Interviewer: The target is S-adenosylmethionine decarboxylase proenzyme from Alteromonadaceae, possibly just one domain of it. Its sequence: MRLVSQQASVKGKHLLINLYEAKHLTSCTYIEEQLERVVRLCGATLLDINIHSFGENQGVTGVAMLAESHISIHTWPENGFAAIDVFMCGDCDPENAVAPLEAAFEAKRIEVTCIHRGTVGNSEKALK
The starting binder, a minibinder of 64 residues: SIKEYWLKMMDIFFDLLFKSGKKIGKEILLNIFESQYEAFLYQFPDDPEVEEFFEKLYQRILNS

The predicted pose of the binder on its target:
Amino acid sequence: MRLVSQQASVKGKHLLINLYEAKHLTSCTYIEEQLERVVRLCGATLLDINIHSFGENQGVTGVAMLAESHISIHTWPENGFAAIDVFMCGDCDPENAVAPLEAAFEAKRIEVTCIHRGTVGNSEKALK
Amino acid sequence: SIKEYWLKMMDIFFDLLFKSGKKIGKEILLNIFESQYEAFLYQFPDDPEVEEFFEKLYQRILNS
Repeated sequence: MRLVSQQASVKGKHLLINLYEAKHLTSCTYIEEQLERVVRLCGATLLDINIHSFGENQGVTGVAMLAESHISIHTWPENGFAAIDVFMCGDCDPENAVAPLEAAFEAKRIEVTCIHRGTVGNSEKALK
Repeated sequence: SIKEYWLKMMDIFFDLLFKSGKKIGKEILLNIFESQYEAFLYQFPDDPEVEEFFEKLYQRILNS
């Protein structure tokens, strides 16, 4: 489905990052620290951060709000899986997030998908 | 199921964003929506329940 991607996209670079066999997926404090660190490494400015735990030793969902950008994370500690979304406008480089996140969560495998927004082109559809 | 867990997580995630209210703004909410939707399409391609969930969520954002 293409509910939103065709009409009102904000221009930027969008990375979908999947971490497999990852660790440290239940600590709101740790996850918050890693998102703050990644924001600095990508050259962005943090406006706000909100993390929610689904319970003791359960998954976490969270978002770091940046100026016209964001980083989100959703974790499934029972599967060792994390889904991280890095979207950045302007001159920030979201690819700088990849290695630090892999290391921070000790993931044994990482998948990265790059999507370019604000351009109606073939690469948008191929990256789904 | 794992899909039901993902959808419940999204519901809670967006409730958190809506509680932030006017601080976030609709343009930013839509950008975050698009990123979550793309992640779900990757995990659950061609799933009508996922499509329906995100369609309803899209309307919530437009009406917020």
Every effect discussed here is a plausible guess from a structure prediction model, and none has been measured. The first round combines Y5V, I24R, E34D and E38W. Should this set be avoided?

Designer: Not necessarily; it's predicted to be neutral, so the baseline stays as it was. On helix 1, Tyr5 lies against the target's Trp76, and the smaller Val5 hardly reaches it. In the loop after that helix, residue 24 swaps Met65 for Leu47 as its neighbor. On helix 2, Asp34 keeps the salt bridge to the target's Arg117, as expected from its unchanged charge, while Trp38 gains contact with Val4 and Ile115. Gains and losses may roughly cancel, though the four can't be separated.

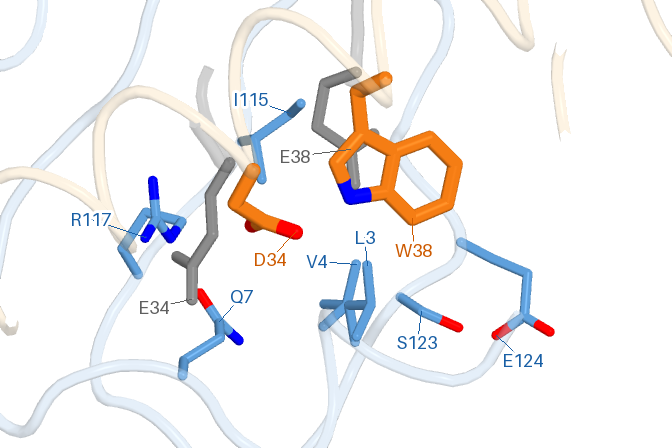
E34D and E38W beside target residues Val4, Ile115 and Arg117, with the old side chains in gray, the new ones in orange and the target in blue. Throughout, dashed lines are the polar contacts of just the one model drawn; the text counts only contacts that most of the models share.

Interviewer: Next come L16F, Q36R, Q43A and E51M together. Does this set reduce the binder's affinity for the target?

Designer: Yes, the model expects it to, and the baseline is kept. In the baseline, Leu16 on helix 1 touches the target's His52. Gln36 on helix 2 hydrogen-bonds to Ser72 and His74, Gln43 further along rests on Phe81, and Glu51 on helix 3 only grazes Met1. With all four changed, the model no longer settles on a binding pose, so there are no new contacts to read. Putting a positive charge in place of Gln36 may disturb a well-matched polar spot, but no single mutation can be blamed.

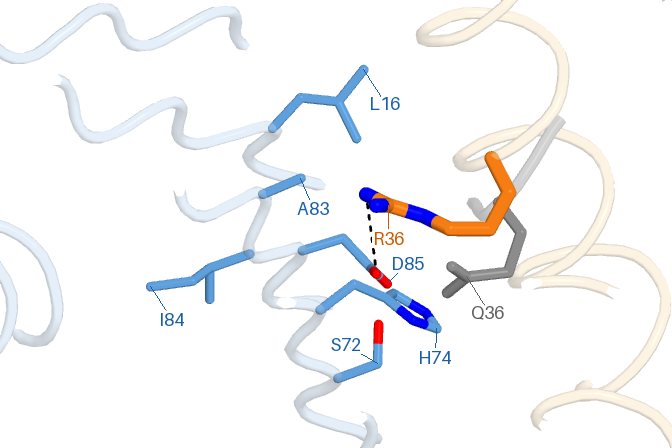
Q36R near target residues Ser72 and His74.

Interviewer: Y42L is tried alone, on helix 2. Indicate whether it raises, lowers or preserves binding to the target.

Designer: Preserves it, by prediction, and the baseline doesn't change. Tyr42 makes only light contact with the target's Tyr20 and Thr113, whereas Leu42 sits against Ile115, a greasy partner for a greasy side chain. The whole binder also shifts. Ile2 now meets Tyr20 and Phe81, and Tyr5 hydrogen-bonds to Asn79, but Trp6 loses Trp76, Met9 loses Phe54 and Met10 loses His74. A different set of contacts seems to serve about equally well.

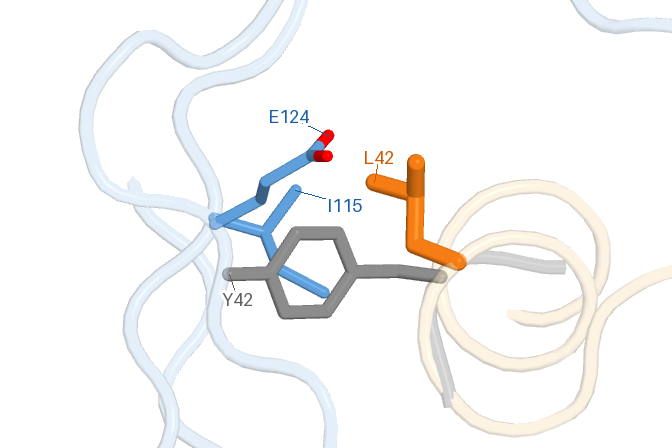
Y42L near target residues Ile115 and Glu124, with the old binder laid onto the new pose.

Interviewer: Then E51V, on helix 3. Should it be avoided?

Designer: Not necessarily; the prediction is neutral, and the baseline carries on. Glu51 skims the target's Met1, and Val51 does the same. The pose moves somewhat, but a residue with so little contact probably has little to win or lose.

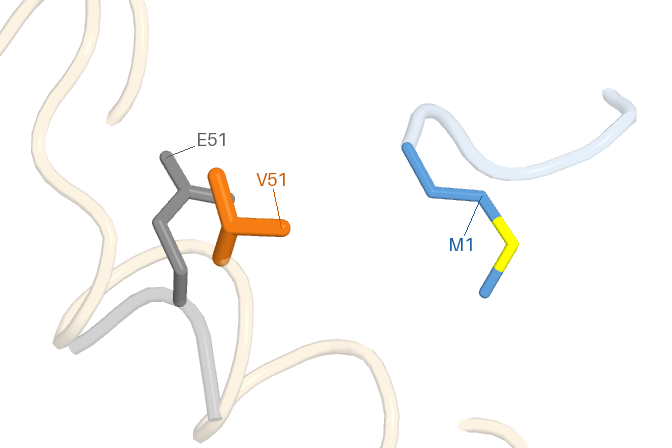
E51V beside target residue Met1.

Interviewer: The following round has F13I on helix 1, with E27K, N31L and E34Y on helix 2. Does the combination reduce the binder's affinity for the target?

Designer: Yes, a reduction is predicted, so the baseline holds. Phe13 fills a patch formed by the target's Thr61, Gly62, Val63 and His74. Asn31 touches Phe87 and hydrogen-bonds to Arg117, and Glu34 forms a salt bridge with that same arginine. Glu27 has no steady contact. The mutated binder gets no reliable pose, so what replaces these contacts is unknown. Two of the changes remove polar or charged partners of Arg117, which may hurt, but the round doesn't isolate any of them.

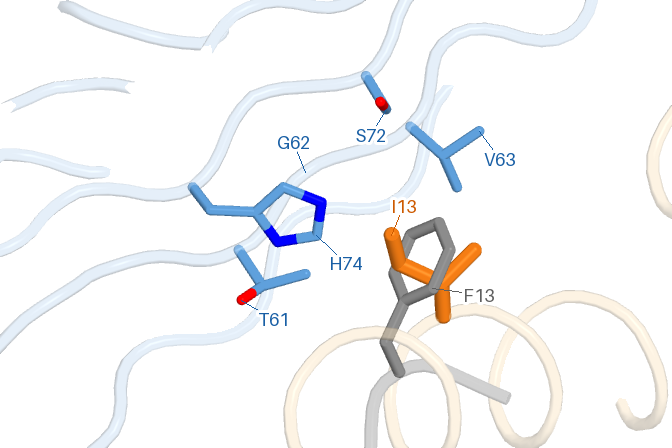
F13I near target residues Thr61, Gly62, Val63 and His74.

Interviewer: Now I12V, F13M, L16S and K19A, all on helix 1. Indicate whether they raise, lower or preserve binding to the target.

Designer: They're predicted to preserve it, and the baseline remains. Val12 keeps Ile12's contacts with the target's His52 and Phe54. Met13 holds on to Val63 but loses Thr61, Gly62 and His74. Ser16 gives up His52 for a hydrogen bond to Asn50, and residue 19 touches nothing steadily before or after. Elsewhere, Leu17 reaches Met65, and the backbone of Asn31 hydrogen-bonds to Arg117. Those additions may offset the thinner packing at position 13.

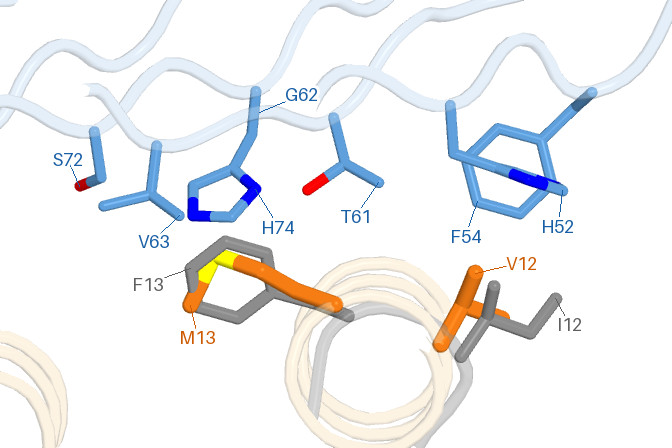
I12V and F13M near target residues His52, Phe54, Val63 and His74.

Interviewer: E27D is a single mutation on helix 2. Should it be avoided?

Designer: Not necessarily; the model rates it neutral, and the baseline is unchanged. Neither Glu27 nor Asp27 has a steady contact with the target. The charge is the same and the side chain only slightly shorter, so a small effect is unsurprising.

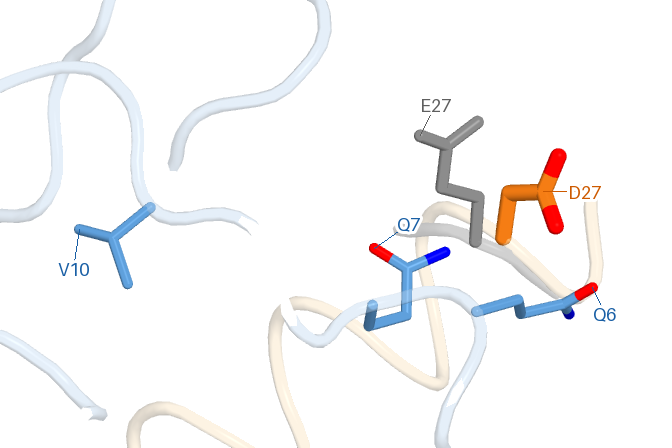
E27D with target residues Gln6, Gln7 and Val10 nearby.

Interviewer: I28M is next, near the start of helix 2. Does it reduce the binder's affinity for the target?

Designer: No, it's predicted to raise it, and by a large margin. The mutation joins the baseline. Ile28 sits against the target's Met65, while Met28 makes lighter contact with Met65, Leu66, Glu68 and Ser69. Ser35, on the same helix, trades its hydrogen bond with Asp85 for one with Arg117. A longer, more flexible side chain may suit this stretch better, but these modest changes don't explain so large a gain.

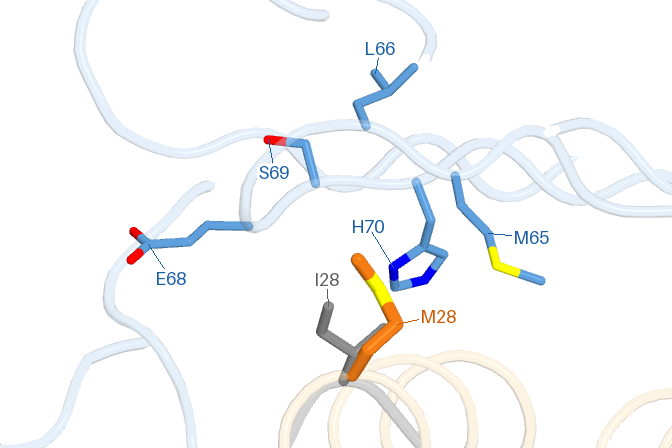
I28M near target residues Met65, Leu66, Glu68 and Ser69.

Interviewer: With Met28 in place, the next round brings W6Y, I24V, S35E and F54Y. Indicate whether they raise, lower or preserve binding to the target.

Designer: They lower it, and the predicted drop is large, so the baseline with Met28 stands. Trp6 on helix 1 covers the target's Trp76, Phe81 and Ala83. Ile24 in the loop touches Met65, and Ser35 on helix 2 hydrogen-bonds to His70 and Arg117. Phe54 on helix 3 has only slight contact with Leu3. The model finds no dependable pose for the mutant. Shrinking Trp6 could cost aromatic and greasy surface, but the four changes arrive together and the blame can't be divided.

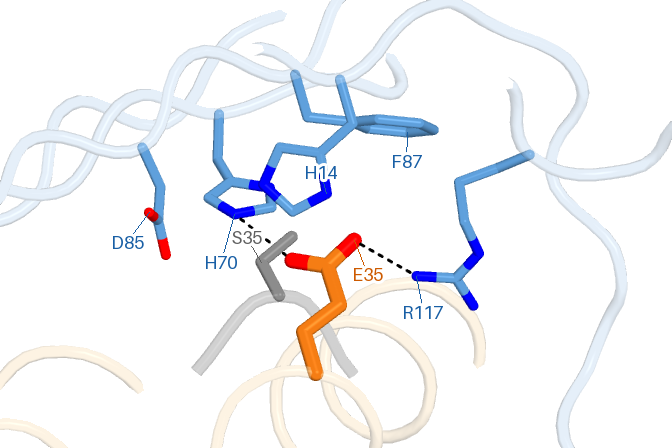
S35E near target residues His70, Asp85 and Arg117.

Interviewer: F13M now appears by itself on helix 1. Should it be avoided?

Designer: Yes, binding is predicted to drop sharply, and the baseline keeps Phe13. That ring lies over the target's Thr61, Gly62, Val63 and His74. With Met13, the pose is no longer reliable. Losing the flat aromatic ring is a likely cause. Still, the same swap looks neutral earlier, alongside three other mutations and before Met28, so its cost seems to depend on the surroundings.

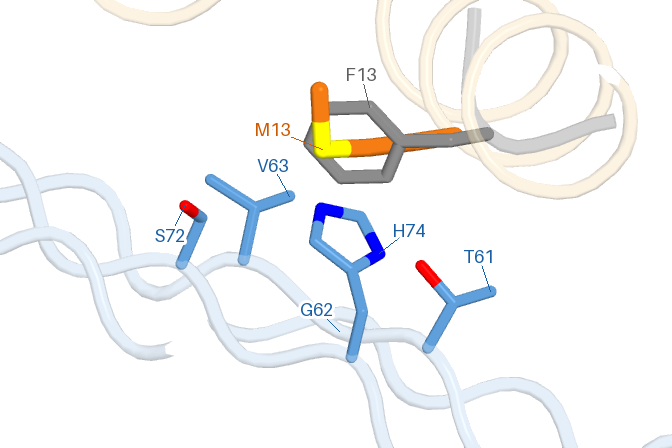
F13M near target residues Thr61, Gly62, Val63 and His74.

Interviewer: E38R, on helix 2, swaps a negative charge for a positive one. Does it reduce the binder's affinity for the target?

Designer: No, the model expects it to raise it, and Arg38 enters the baseline. Glu38 has a salt bridge with the target's Arg117, a hydrogen bond to His14 and contact with Ile115. Arg38 gives up the salt bridge and even places like charge near Arg117, yet it lies along Val4, His14, Ile115 and Arg117. Glu34 also gains Val4 and a hydrogen bond to Gln7, while Phe33 loses Leu3 and Glu51 loses Met1. The broader contact may outweigh the poor charge match.

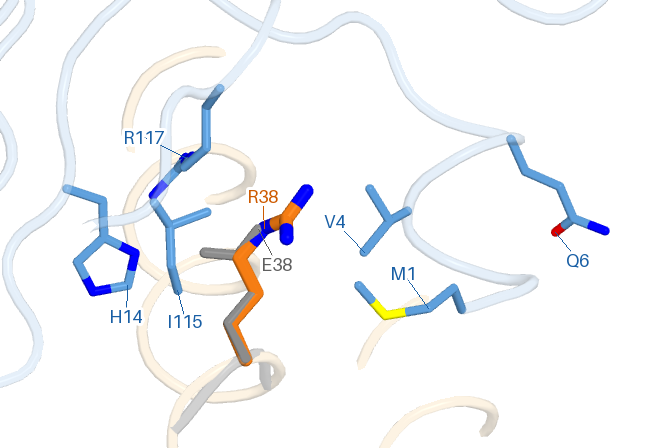
E38R near target residues Val4, His14, Ile115 and Arg117.

Interviewer: From there, the next round makes I2M, Y5L and M9H on helix 1, plus R38I on helix 2. Indicate whether the set raises, lowers or preserves binding to the target.

Designer: Raises it, according to the prediction, and all four mutations enter the baseline. Met2 lightly touches the target's Asn79 and Phe81, where Ile2 has no steady contact. Leu5 stays on Trp76 but loses Tyr5's hydrogen bond to Glu78. His9 keeps Phe54 and Trp76, loses Thr61, and adds contact with His74 and hydrogen bonds to Trp76 and the backbone of Thr75. Ile38 still touches His14 and Arg117, now without a like charge facing that arginine. Removing that clash may help, but the credit belongs to the set.

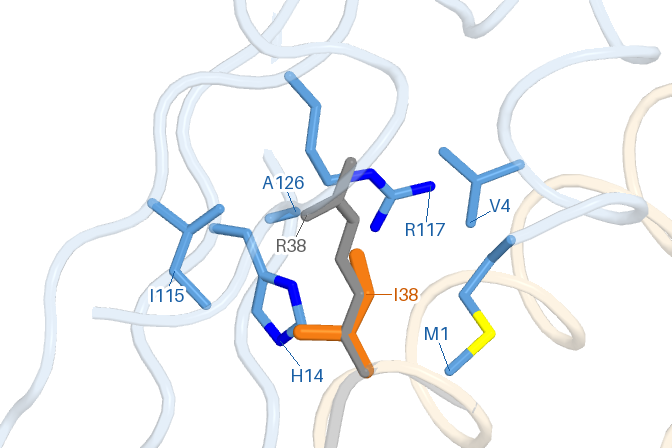
R38I near target residues His14, Ile115 and Arg117.

Interviewer: Y37R follows, on helix 2. Should it be avoided?

Designer: Not necessarily; it's predicted to be neutral, and the baseline keeps Tyr37. The tyrosine touches the target's Leu3 and Val4, while Arg37 has no steady contact. Asn31 also loses His70, Glu34 its hydrogen bond to Ser9, and Tyr58 its hold on Leu3. In return, Met2 meets Phe81, Lys8 meets Phe54, and Ser20 hydrogen-bonds to Asn50. These gains may make up for the losses.

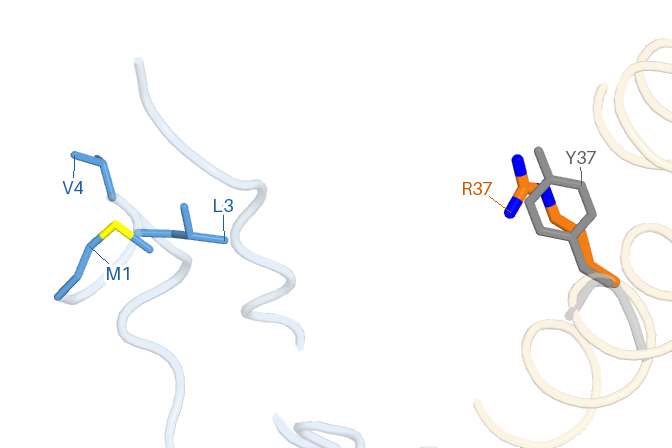
Y37R near target residues Leu3 and Val4.

Interviewer: K8R is a like-for-like charge swap on helix 1. Does it reduce the binder's affinity for the target?

Designer: No, the prediction leaves it as is, and so the baseline stays put. Neither Lys8 nor Arg8 has a steady contact with the target. With the positive charge retained and no partner at hand, there's little reason to expect a change.

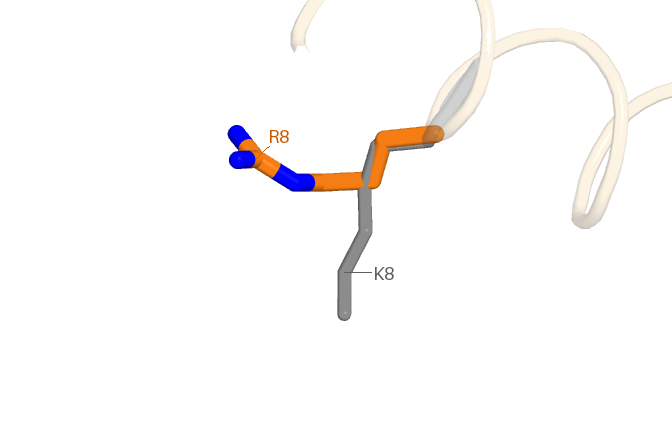
K8R, with no target residue close enough to be drawn.

Interviewer: Position 2 is revisited with M2F, near the start of helix 1. Indicate whether it raises, lowers or preserves binding to the target.

Designer: Preserves it, as far as the model can tell, so Met2 remains in the baseline. Met2 brushes the target's Asn79 and Phe81, and Phe2 settles more firmly against Phe81. Aromatic against aromatic is a sensible match, but at this edge the extra contact doesn't translate into a predicted gain.

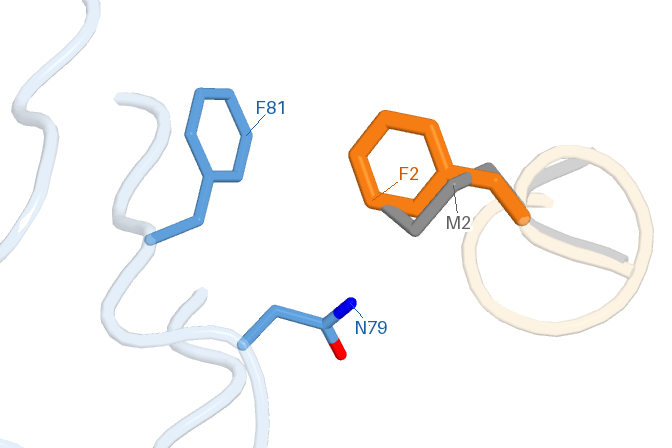
M2F near target residues Asn79 and Phe81.

Interviewer: E55W puts a large aromatic on helix 3. Should it be avoided?

Designer: Not necessarily; the model calls it neutral, and the baseline retains Glu55. Glu55 barely meets the target's Leu3, whereas Trp55 lies against Met1. Meanwhile His9 loses its hydrogen bond to the backbone of Thr75, and Tyr37 loses Val4. The new greasy contact may simply be paid for elsewhere.

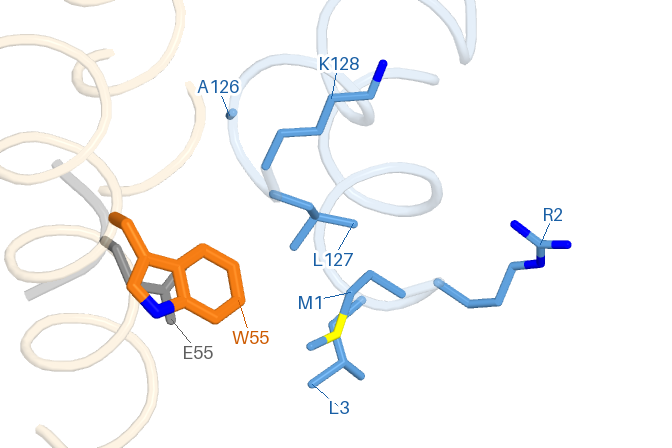
E55W near target residues Met1 and Leu3.

Interviewer: And H9I, on helix 1. Does it reduce the binder's affinity for the target?

Designer: No, it's predicted to leave it as is, and the baseline keeps His9. Ile9 still touches the target's Phe54, His74 and Trp76 but loses both hydrogen bonds, to Trp76 and to the backbone of Thr75. Ile12 also loses His52, and Phe13 loses Ser72. The shared greasy contacts may matter more here than the hydrogen bonds.

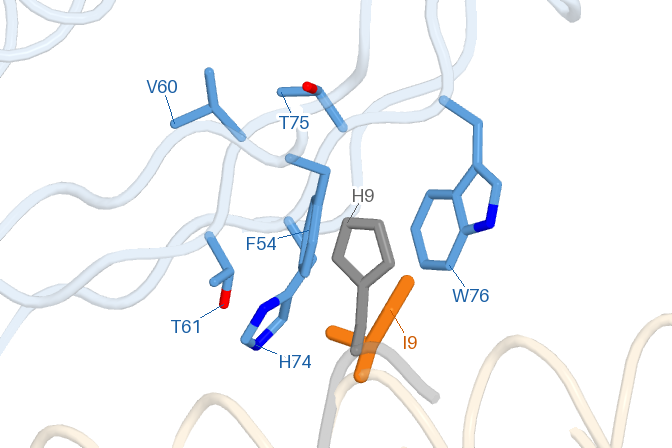
H9I near target residues Phe54, His74, Thr75 and Trp76.

Interviewer: Which design comes out on top overall?

Designer: The baseline set by the round with I2M, Y5L, M9H and R38I, which also carries I28M. Compared with the start, it has Met2, Leu5, His9, Met28 and Ile38, and it's predicted to bind far better.
Its sequence: SMKELWLKHMDIFFDLLFKSGKKIGKEMLLNIFESQYIAFLYQFPDDPEVEEFFEKLYQRILNS

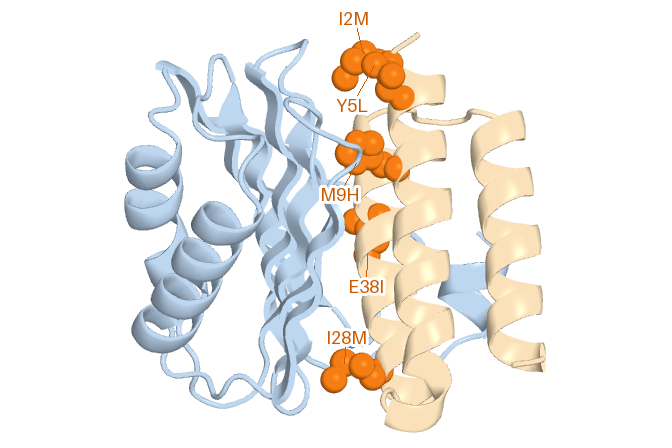
The whole final complex, with the target in pale blue, the binder in pale orange and the side chains that differ from the start as orange spheres.

Interviewer: So what does this target want from a binder?

Designer: The predictions favor two helices doing most of the work. On helix 1, they favor greasy and aromatic side chains: Trp6 over the target's Trp76, Phe81 and Ala83, Ile12 on His52 and Phe54, and Phe13 over Gly62, Val63, Ser72 and His74. Keep Phe13 in particular, since changing it to Met alone is predicted to be very costly in the improved background. Position 9 accepts His or Ile.

Helix 2 calls for a mix. Asn31, Glu34, Ser35 and Gln36 provide polar contacts with Arg117, His70, Ser72 and His74. Glu34 also supplies a negative charge for Arg117, and Asp34 can do the same. Replacing these residues with greasy or wrongly charged ones is best avoided, though that caution rests on mutations tested in groups. Met28 is the clearest single gain, and its size remains unexplained. At position 38, Arg is favored over Glu, and Ile appears in the best design, so a salt bridge there isn't essential.

Contact alone is a poor guide. Larger aromatics at positions 2 and 55 add contact without a predicted benefit, and positions 8 and 27 tolerate conservative swaps. The predictions favor protecting the central contacts before decorating the edges.